The target is an orphan protein from Shewanella: MIGTQQASTCFYLPTPPELTEKWSHLDVDATQALIELNGNHWRKVLTIMAKIVVKEQDWRQYRDRHLLKQGESIAIGANNLCREAQLHIICGKKSADDLNLDSAEFVPLDMQGTSLLKHPNKDIYLCPYLDYRQFPNIQINLLRQALGLAPLN

The starting antibody Fv, numbered sequentially along each chain: VH: QVQLVQSGAEVKKPGASVKVSCKGSGYKFKFRNIHWVRQAPGQRLEWIGEIRPRNGKAKYNQKFKGRVTLTVDISASTAYMELSSLRSEDTAVYYCARPLSIVELPEALEIWGQGTLVTVSS VL: DVVMTQSPLSLPVTPGEPASISCRSSQSLLNSDGNNDLNWYLQKPGQSPQLLIYGASNRASGVPDRFSGSGSGTDFTLKISRVEAEDVGVYYCMQSVQLPYTFGQGTKVEIK

Co-folded model of the target and the binder:
């Protein structure tokens, strides 16, 4: 578990970042330090996370100053849903498989695509990997709309 | 219709082993765990363990650790429980059960097999 | 192990009257999400157990609304508002908060 244990939103990812023993999600520069240690892959992961959840337009400020401090956590290779969270963002097929989720029980967010799915009764979303080739801004905004958020420009 | 169908009753001598099968139908077998529960005559239900078909990993009640092995054959939609070094006190009806989905309460046992009587006698 | 204790162990009933079964756990069943990992099963004569209530108070699919569950922490109750002849059998509570999962002794409900 990375980030705040009591976070209302949990992202489910298959593979952890490298972290130093002294790293804390509460550090002022926590996301910067994580990016410096892990490179561009994790910069994209954190960027897409911020774009999904930010309530305003400035996703960069949110990623750099607020992400993982209060509202979000990351569960790595989880076999159960985090019970503290109300919103569950399942990132990629491996994360869904690790949780035993059956995509046939989920409903597409868009009639034209199946890359974004929502559970009919719970705030559980099946999403692509957090990679902009698989999860472009159009799809991020579709998810934001489902979450009741304005699209990002 | 979701159902679990178990293998038939067995009579064993002390020291033998028994392997009970549990075939799931009407649902995607790999997406739900299989639990095993037994009930000796006149006794309460007793949880034996569970297995996750997707990865074959099992958890056991430590009371049975070393004597019970849970396995699955995904291609046959079948789970197995093998209990070794049988004793007379292992005489019981053995049930397999499928829980609710991961999004509800995955330890609440929704669908039960018909039960398999295993009798251990000299 | 979490010890589950049911009361009464035998409950003779008259059809049409209410019935109440108590279940007490040796440890709190309250999970971090505020829900209680307590389930109720009915085993009718000669049958496999069937799920009645999960999470202390949620009726399983197909369970009549005369069955209701309540309680939190260590004390739980199953109520049948109007007992019917088909409700006879042994009722079990089960905790699923920690391994090994454990059941109560059972409450045998039978017609007077």
């Amino acid at each position: 578990m990375i980030g705040t244990q009591q976070a209302s939103t949990c992202f489910y990812l298959p593979t952890p970042p490298e972290l130093t023993e002294k790293w804390s999600h509460l550090d002022v520069d926590a996301t910067q330090a994580l990016i410096e240690l892990n490179g561009n892959h994790w910069r994209k992961v954190l960027t897409i996370m911020a774009k999904i959840v930010v309530k305003e337009q400035d996703w960069r400020q949110y990623r750099d100053r607020h992400l993982l401090k209060q509202g979000e956590s990351i569960a790595i290779g989880a076999n159960n849903l985090c019970r503290e969270a109300q919103l569950h963002i399942i990132c990629g097929k491996k994360s869904a498989d690790d949780l035993n989720l059956d995509s046939a029980e989920f409903v597409p967010l868009d009639m034209q695509g199946t890359s974004l799915l929502k559970h009919p009764n719970k705030d559980i979303y099946l999403c692509p990997y957090l990679d902009y080739r698989q999860f472009p801004n159009i799809q991020i905004n579709l998810l934001r709309q489902a979450l009741g958020l304005a699209p990002l420009n | 219709q979701v159902q679990l169908v178990q293998s038939g009753a067995e009579v064993k001598k002390p020291g033998a082993s028994v392997k009970v099968s549990c075939k799931g139908s009407g649902y995607k077998f790999k997406f739900r765990n299989i639990h095993w529960v037994r009930q000796a005559p006149g006794q309460r239900l007793e949880w034996i363990g569970e297995i996750r078909p997707r990865n074959g990993k099992a958890k056991y009640n430590q009371k049975f650790k070393g004597r019970v092995t849970l396995t699955v054959d995904i291609s046959a939609s079948t789970a197995y429980m093998e209990l070794s070094s049988l004793r007379s006190e292992d005489t019981a009806v053995y049930y397999c059960a499928r829980p609710l989905s991961i999004v509800e309460l995955p330890e609440a046992l929704e669908i039960w097999g018909q039960g398999t009587l295993v009798t251990v006698s000299s | 192990d979490v010890v589950m204790t049911q009361s009464p162990l035998s409950l003779p009933v008259t059809p049409g009257e209410p019935a109440s079964i108590s279940c007490r756990s040796s440890q709190s069943l309250l999970n971090s999400d505020g829900n209680n990992d307590l389930n109720w099963y009915l085993q009718k004569p000669g049958q496999s157990p069937q799920l009645l209530i999960y999470g202390a108070s949620n009726r399983a699919s197909g369970v009549p609304d005369r069955f209701s569950g309540s309680g939190s922490g260590t004390d739980f109750t199953l109520k049948i508002s109007r007992v019917e002849a088909e409700d006879v059998g042994v009722y079990y509570c089960m905790q699923s908060v920690q391994l090994p999962y454990t059941f109560g002794q059972g409450t045998k409900v039978e017609i007077k």

All structures and binding outcomes here are computed predictions, not measurements.

Heavy-chain F31 rests against target N100, L101 and D102, and light-chain D37 forms a salt bridge with target R83. What is the predicted effect of F31Y with D37E on binding? Strongly negative. The model cannot place this variant reliably. Both side chains grow and may crowd a close fit, but neither can be singled out.

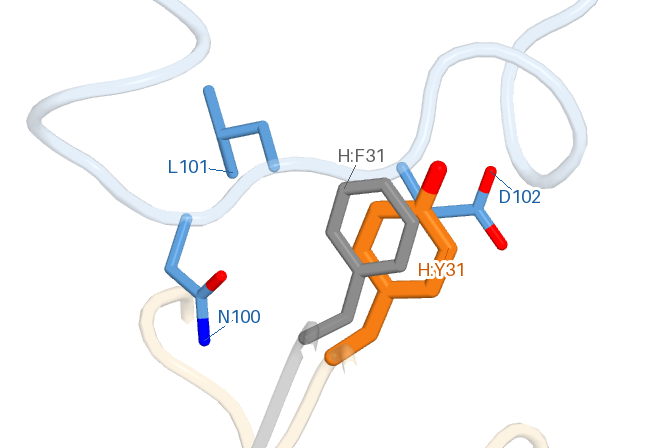
Heavy-chain F31Y beside target N100, L101 and D102, with the old side chain gray, the new one orange and target residues blue. Only one of the repeated predictions is pictured each time, with dashes for its possible hydrogen bonds; some don't hold up in repeat predictions, and the text doesn't count them.

Heavy-chain V103 nestles against target H119 and I124, while light-chain N35 grazes target R83. True or false: V103W with N35L strengthens binding? False; predicted binding is far weaker, and no dependable complex emerges. Tryptophan may be too bulky for the space valine fills.

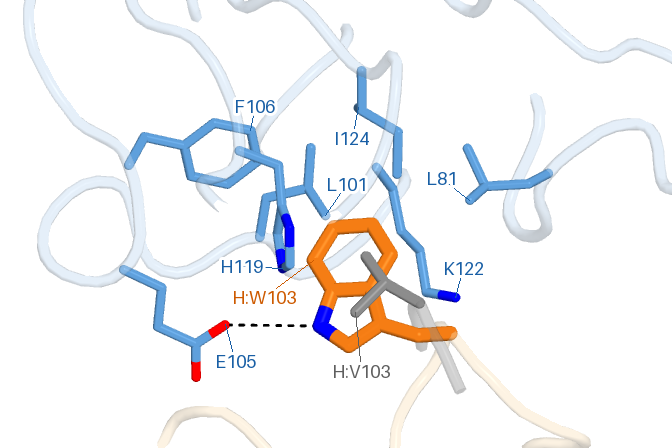
Heavy-chain V103W near target H119, K122 and I124.

Heavy-chain R52 lies against target N79 and hydrogen-bonds to the target's D98 backbone; light-chain S32 hydrogen-bonds to target E84. Would R52Q with S32Y be worth keeping? No, predicted binding falls sharply, and the binder's placement becomes uncertain. Glutamine may lack arginine's reach, and tyrosine may not fit where serine does.

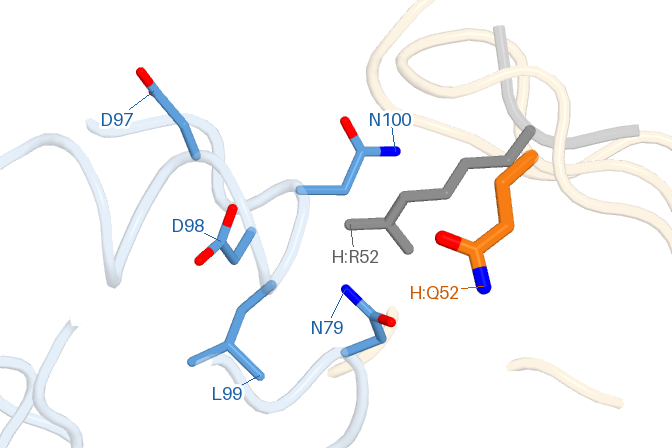
Heavy-chain R52Q near target N79, D98 and N100.

Heavy-chain N33 only brushes target N100. What happens when N33P accompanies light-chain S32Y, which again replaces the serine bonded to target E84? Predicted binding is much worse, with no trustworthy arrangement to inspect. Two losses sharing S32Y cast suspicion on it, although proline could also distort CDR-H1.

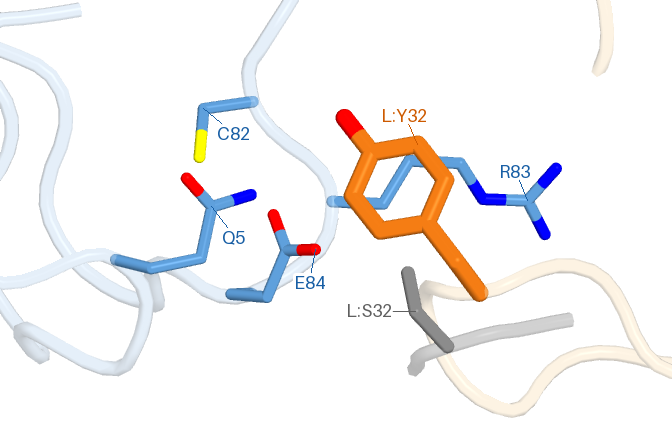
Light-chain S32Y, laid onto the earlier design's pose, near target R83 and E84.

Heavy-chain K28 forms a salt bridge with target D102, and heavy-chain V103 meets target H119 and I124. Is it true that K28L with V103D helps? It is false; modelled binding drops steeply, and the complex is left unresolved. Leucine cannot make the salt bridge, and placing a charged aspartate against isoleucine is probably costly.

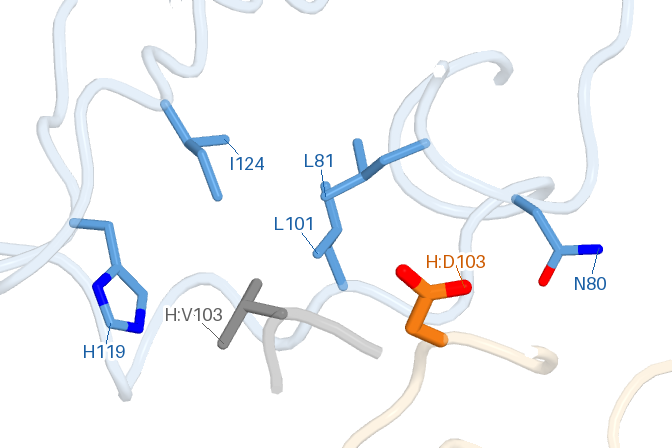
Heavy-chain V103D, laid onto the earlier design's pose, near target L101, H119 and I124.

Heavy-chain R54 holds target D97 through a salt bridge and a backbone hydrogen bond, but sits near the positive target K93. Light-chain S32 bonds to target E84. Should R54W with S32G be adopted? No, predicted binding declines severely, so the starting sequence remains the working design. No reliable structure shows why, but losing polar partners for both acidic residues is a plausible cause.

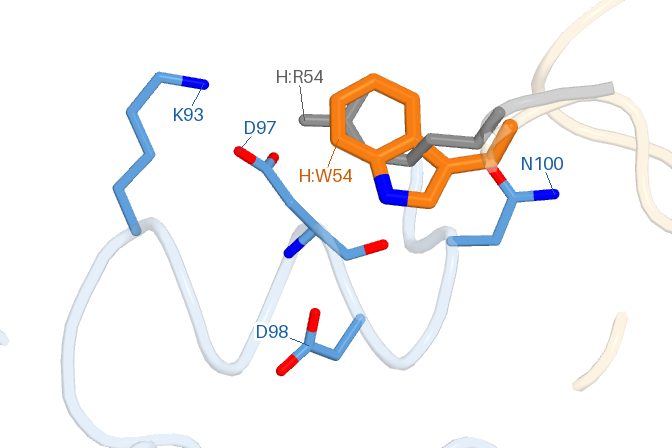
Heavy-chain R54W near target K93 and D97.

Take that same heavy-chain R54, near target D97 and K93, and light-chain N35, at the fringe of target R83. What is the effect of R54N with N35K? Positive: predicted binding improves, and both edits enter the working design. Heavy-chain N54 gives up the salt bridge but keeps the hydrogen bond to the target's D97 backbone. Relief from repulsion by target K93 may help. Yet heavy-chain K30 now approaches that lysine, and light-chain K35 lies near target K122, so the contacts do not fully explain the gain.

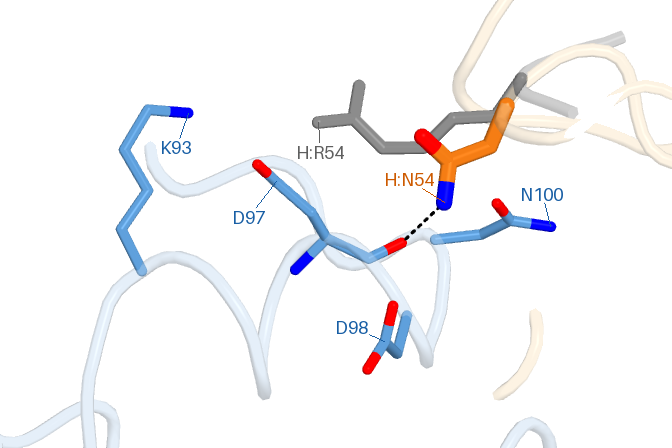
Heavy-chain R54N near target K93 and D97.

Heavy-chain P106 skims target N80, and light-chain N31 leans on target R83. True or false: P106S with N31Y strengthens binding? True, predicted binding improves, and both edits are carried forward. Light-chain Y31 lies against target R83, while heavy-chain S106 has no lasting contact. Elsewhere in the heavy chain, E104 gains a salt bridge to target K122, L105 meets target L81, and R52 hydrogen-bonds to the target's N79 backbone. Removing proline may let CDR-H3 settle differently, and aromatic rings pair well with arginine, so either edit could contribute.

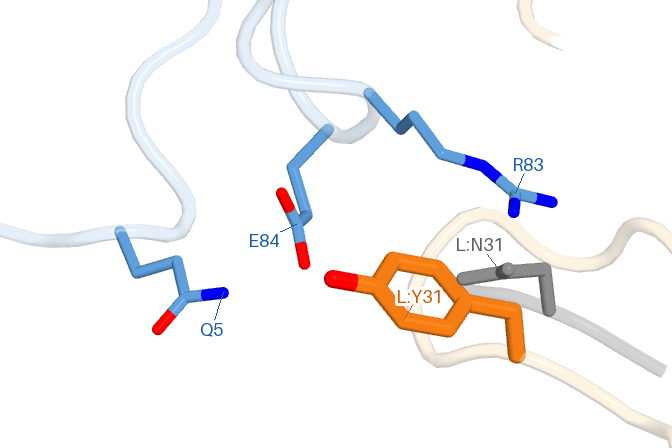
Light-chain N31Y beside target Q5, R83 and E84.

Heavy-chain F31 covers target N100, L101 and D102, and heavy-chain V103 touches target H119 and I124. Would F31N with V103T be worth keeping? No, predicted binding declines. Heavy-chain T103 keeps its packing and hydrogen-bonds to target E105 and H119, and heavy-chain R32 and S101 also engage that glutamate. But heavy-chain N31 hardly reaches the target, heavy-chain K28 loses target D102, and heavy-chain N33 loses its bond to target N100. The new polar contacts apparently cannot repay the loosening of CDR-H1.

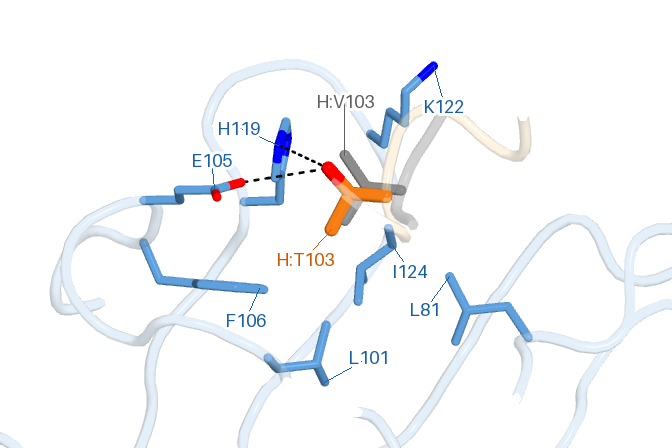
Heavy-chain V103T near target E105, H119 and I124.

Heavy-chain L105 rests on target L81 and R83, and heavy-chain F31 still spans target N100 to D102. Which way does F31A with L105E move predicted binding? Downward. The new glutamate keeps leucine's neighbours, but alanine only grazes target N100 and D102, and heavy-chain R52 loses a hydrogen bond to target N100. The missing ring is a likely cause, though a charge beside target L81 may also cost something.

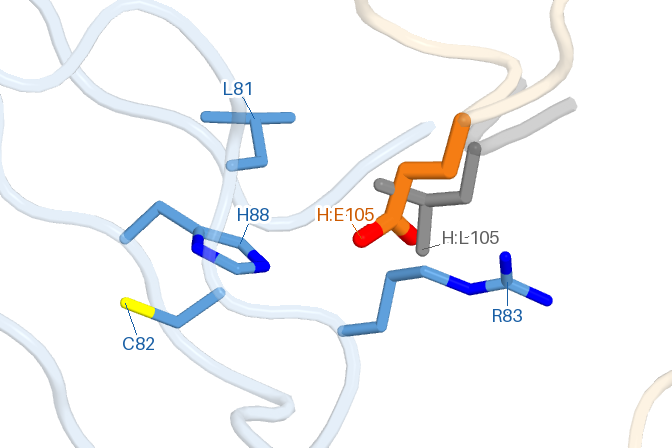
Heavy-chain L105E beside target L81 and R83.

Heavy-chain R52 hydrogen-bonds to target N100 and the target's N79 backbone, while heavy-chain V103 sits against target H119 and I124. True or false: R52N with V103H improves binding? False; predicted binding is far weaker, and the model finds no convincing fit. Asparagine is probably too short to replace arginine, and histidine may crowd valine's site.

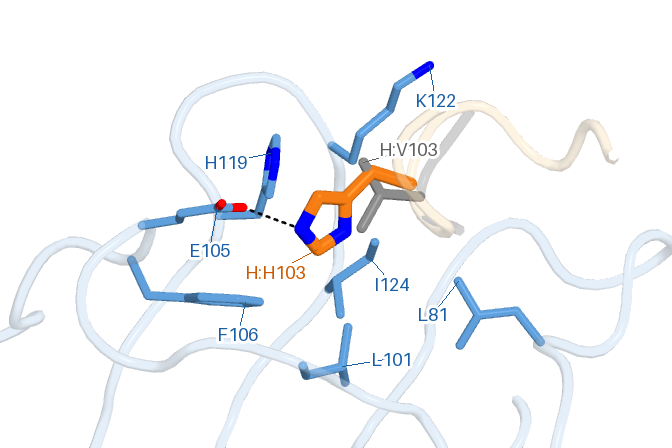
Heavy-chain V103H near target E105, H119 and I124.

Now pair heavy-chain R52N, replacing the arginine bonded to target N79 and N100, with heavy-chain F31R, replacing the ring on target N100 to D102. Is that worth adopting? No, predicted binding is far worse. Heavy-chain R31 still lies against target N100 and D102 and bonds to the target's L101 backbone, and the heavy-chain K30 backbone bonds to target N100. However, heavy-chain N52 scarcely reaches target N79, and heavy-chain N33 loses its bond to target N100. The lost hydrogen bonds point toward R52N, without isolating it.

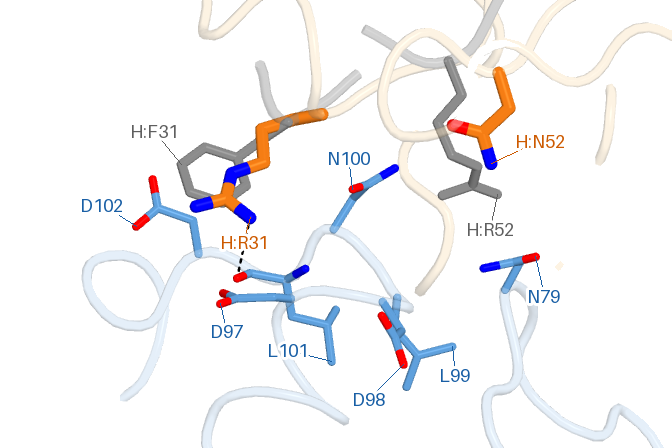
Heavy-chain F31R and R52N near target N79, N100, L101 and D102.

Heavy-chain F31 lies along target N100 to D102, and light-chain Y31 along target R83. What is the effect of heavy-chain F31Y with light-chain Y31Q? Neutral: predicted binding is about the same, and the working design stays unchanged. Both new residues keep those contacts, while heavy-chain L105 trades packing against target R83 for a backbone hydrogen bond to it. Tolerance of F31Y hints that light-chain D37E drives the first trial's loss, although the surrounding design differs.

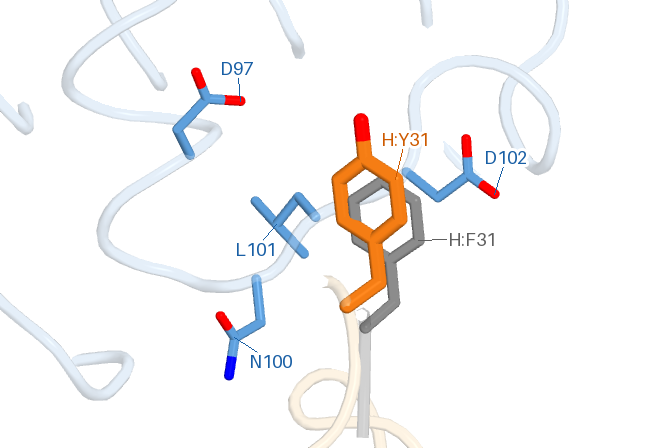
Heavy-chain F31Y near target D97, N100, L101 and D102.

Heavy-chain I102 touches target L99 and L101, and light-chain S32 hydrogen-bonds to target E84. True or false: I102P with S32R strengthens binding? True, predicted binding improves, and both edits join the working design. Light-chain R32 forms a salt bridge with target E84, heavy-chain P102 rests on target N100, and heavy-chain K30 again lies near target K93. The new charge pair may outweigh that repulsion, and proline may steady CDR-H3, but their shares cannot be separated.

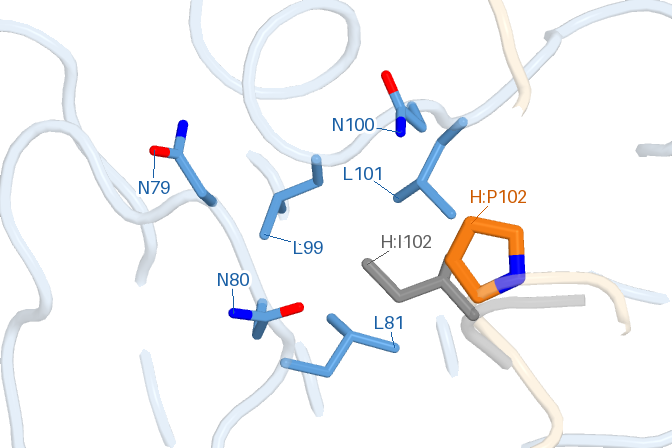
Heavy-chain I102P near target L99, N100 and L101.

The best design overall carries heavy-chain R54N, I102P and P106S with light-chain N31Y, S32R and N35K, and is predicted to bind far better than the start: VH: QVQLVQSGAEVKKPGASVKVSCKGSGYKFKFRNIHWVRQAPGQRLEWIGEIRPNNGKAKYNQKFKGRVTLTVDISASTAYMELSSLRSEDTAVYYCARPLSPVELSEALEIWGQGTLVTVSS VL: DVVMTQSPLSLPVTPGEPASISCRSSQSLLYRDGKNDLNWYLQKPGQSPQLLIYGASNRASGVPDRFSGSGSGTDFTLKISRVEAEDVGVYYCMQSVQLPYTFGQGTKVEIK

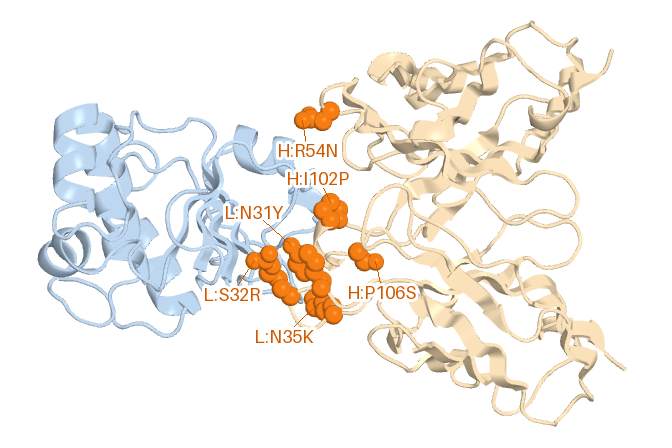
The final complex, with the target pale blue, the binder pale orange and side chains that differ from the start as orange spheres.

So what does this target want? The predictions favor matched charges: heavy-chain K28, K30 and R32 face target D102, D97 and E105, and heavy-chain E104 faces target K122. Light-chain R32 pairs with target E84, while light-chain D33 and D37 hold target R83, beside tyrosine or glutamine at light-chain 31.

In the heavy chain, they favor an aromatic ring at 31 over target N100 to D102, a long arginine at 52 reaching target N79, D98 and N100, and a compact valine at 103 against target H119 and I124. A small, neutral hydrogen-bonding residue at 54, proline at 102 and leucine at 105 complete that chain's favored surface.

Because every edit comes paired, the cautions are inferences. The predictions discourage shrinking heavy-chain 31 or 52, putting bulk or negative charge at heavy-chain 103, lengthening light-chain D37, and placing tyrosine or glycine at light-chain 32.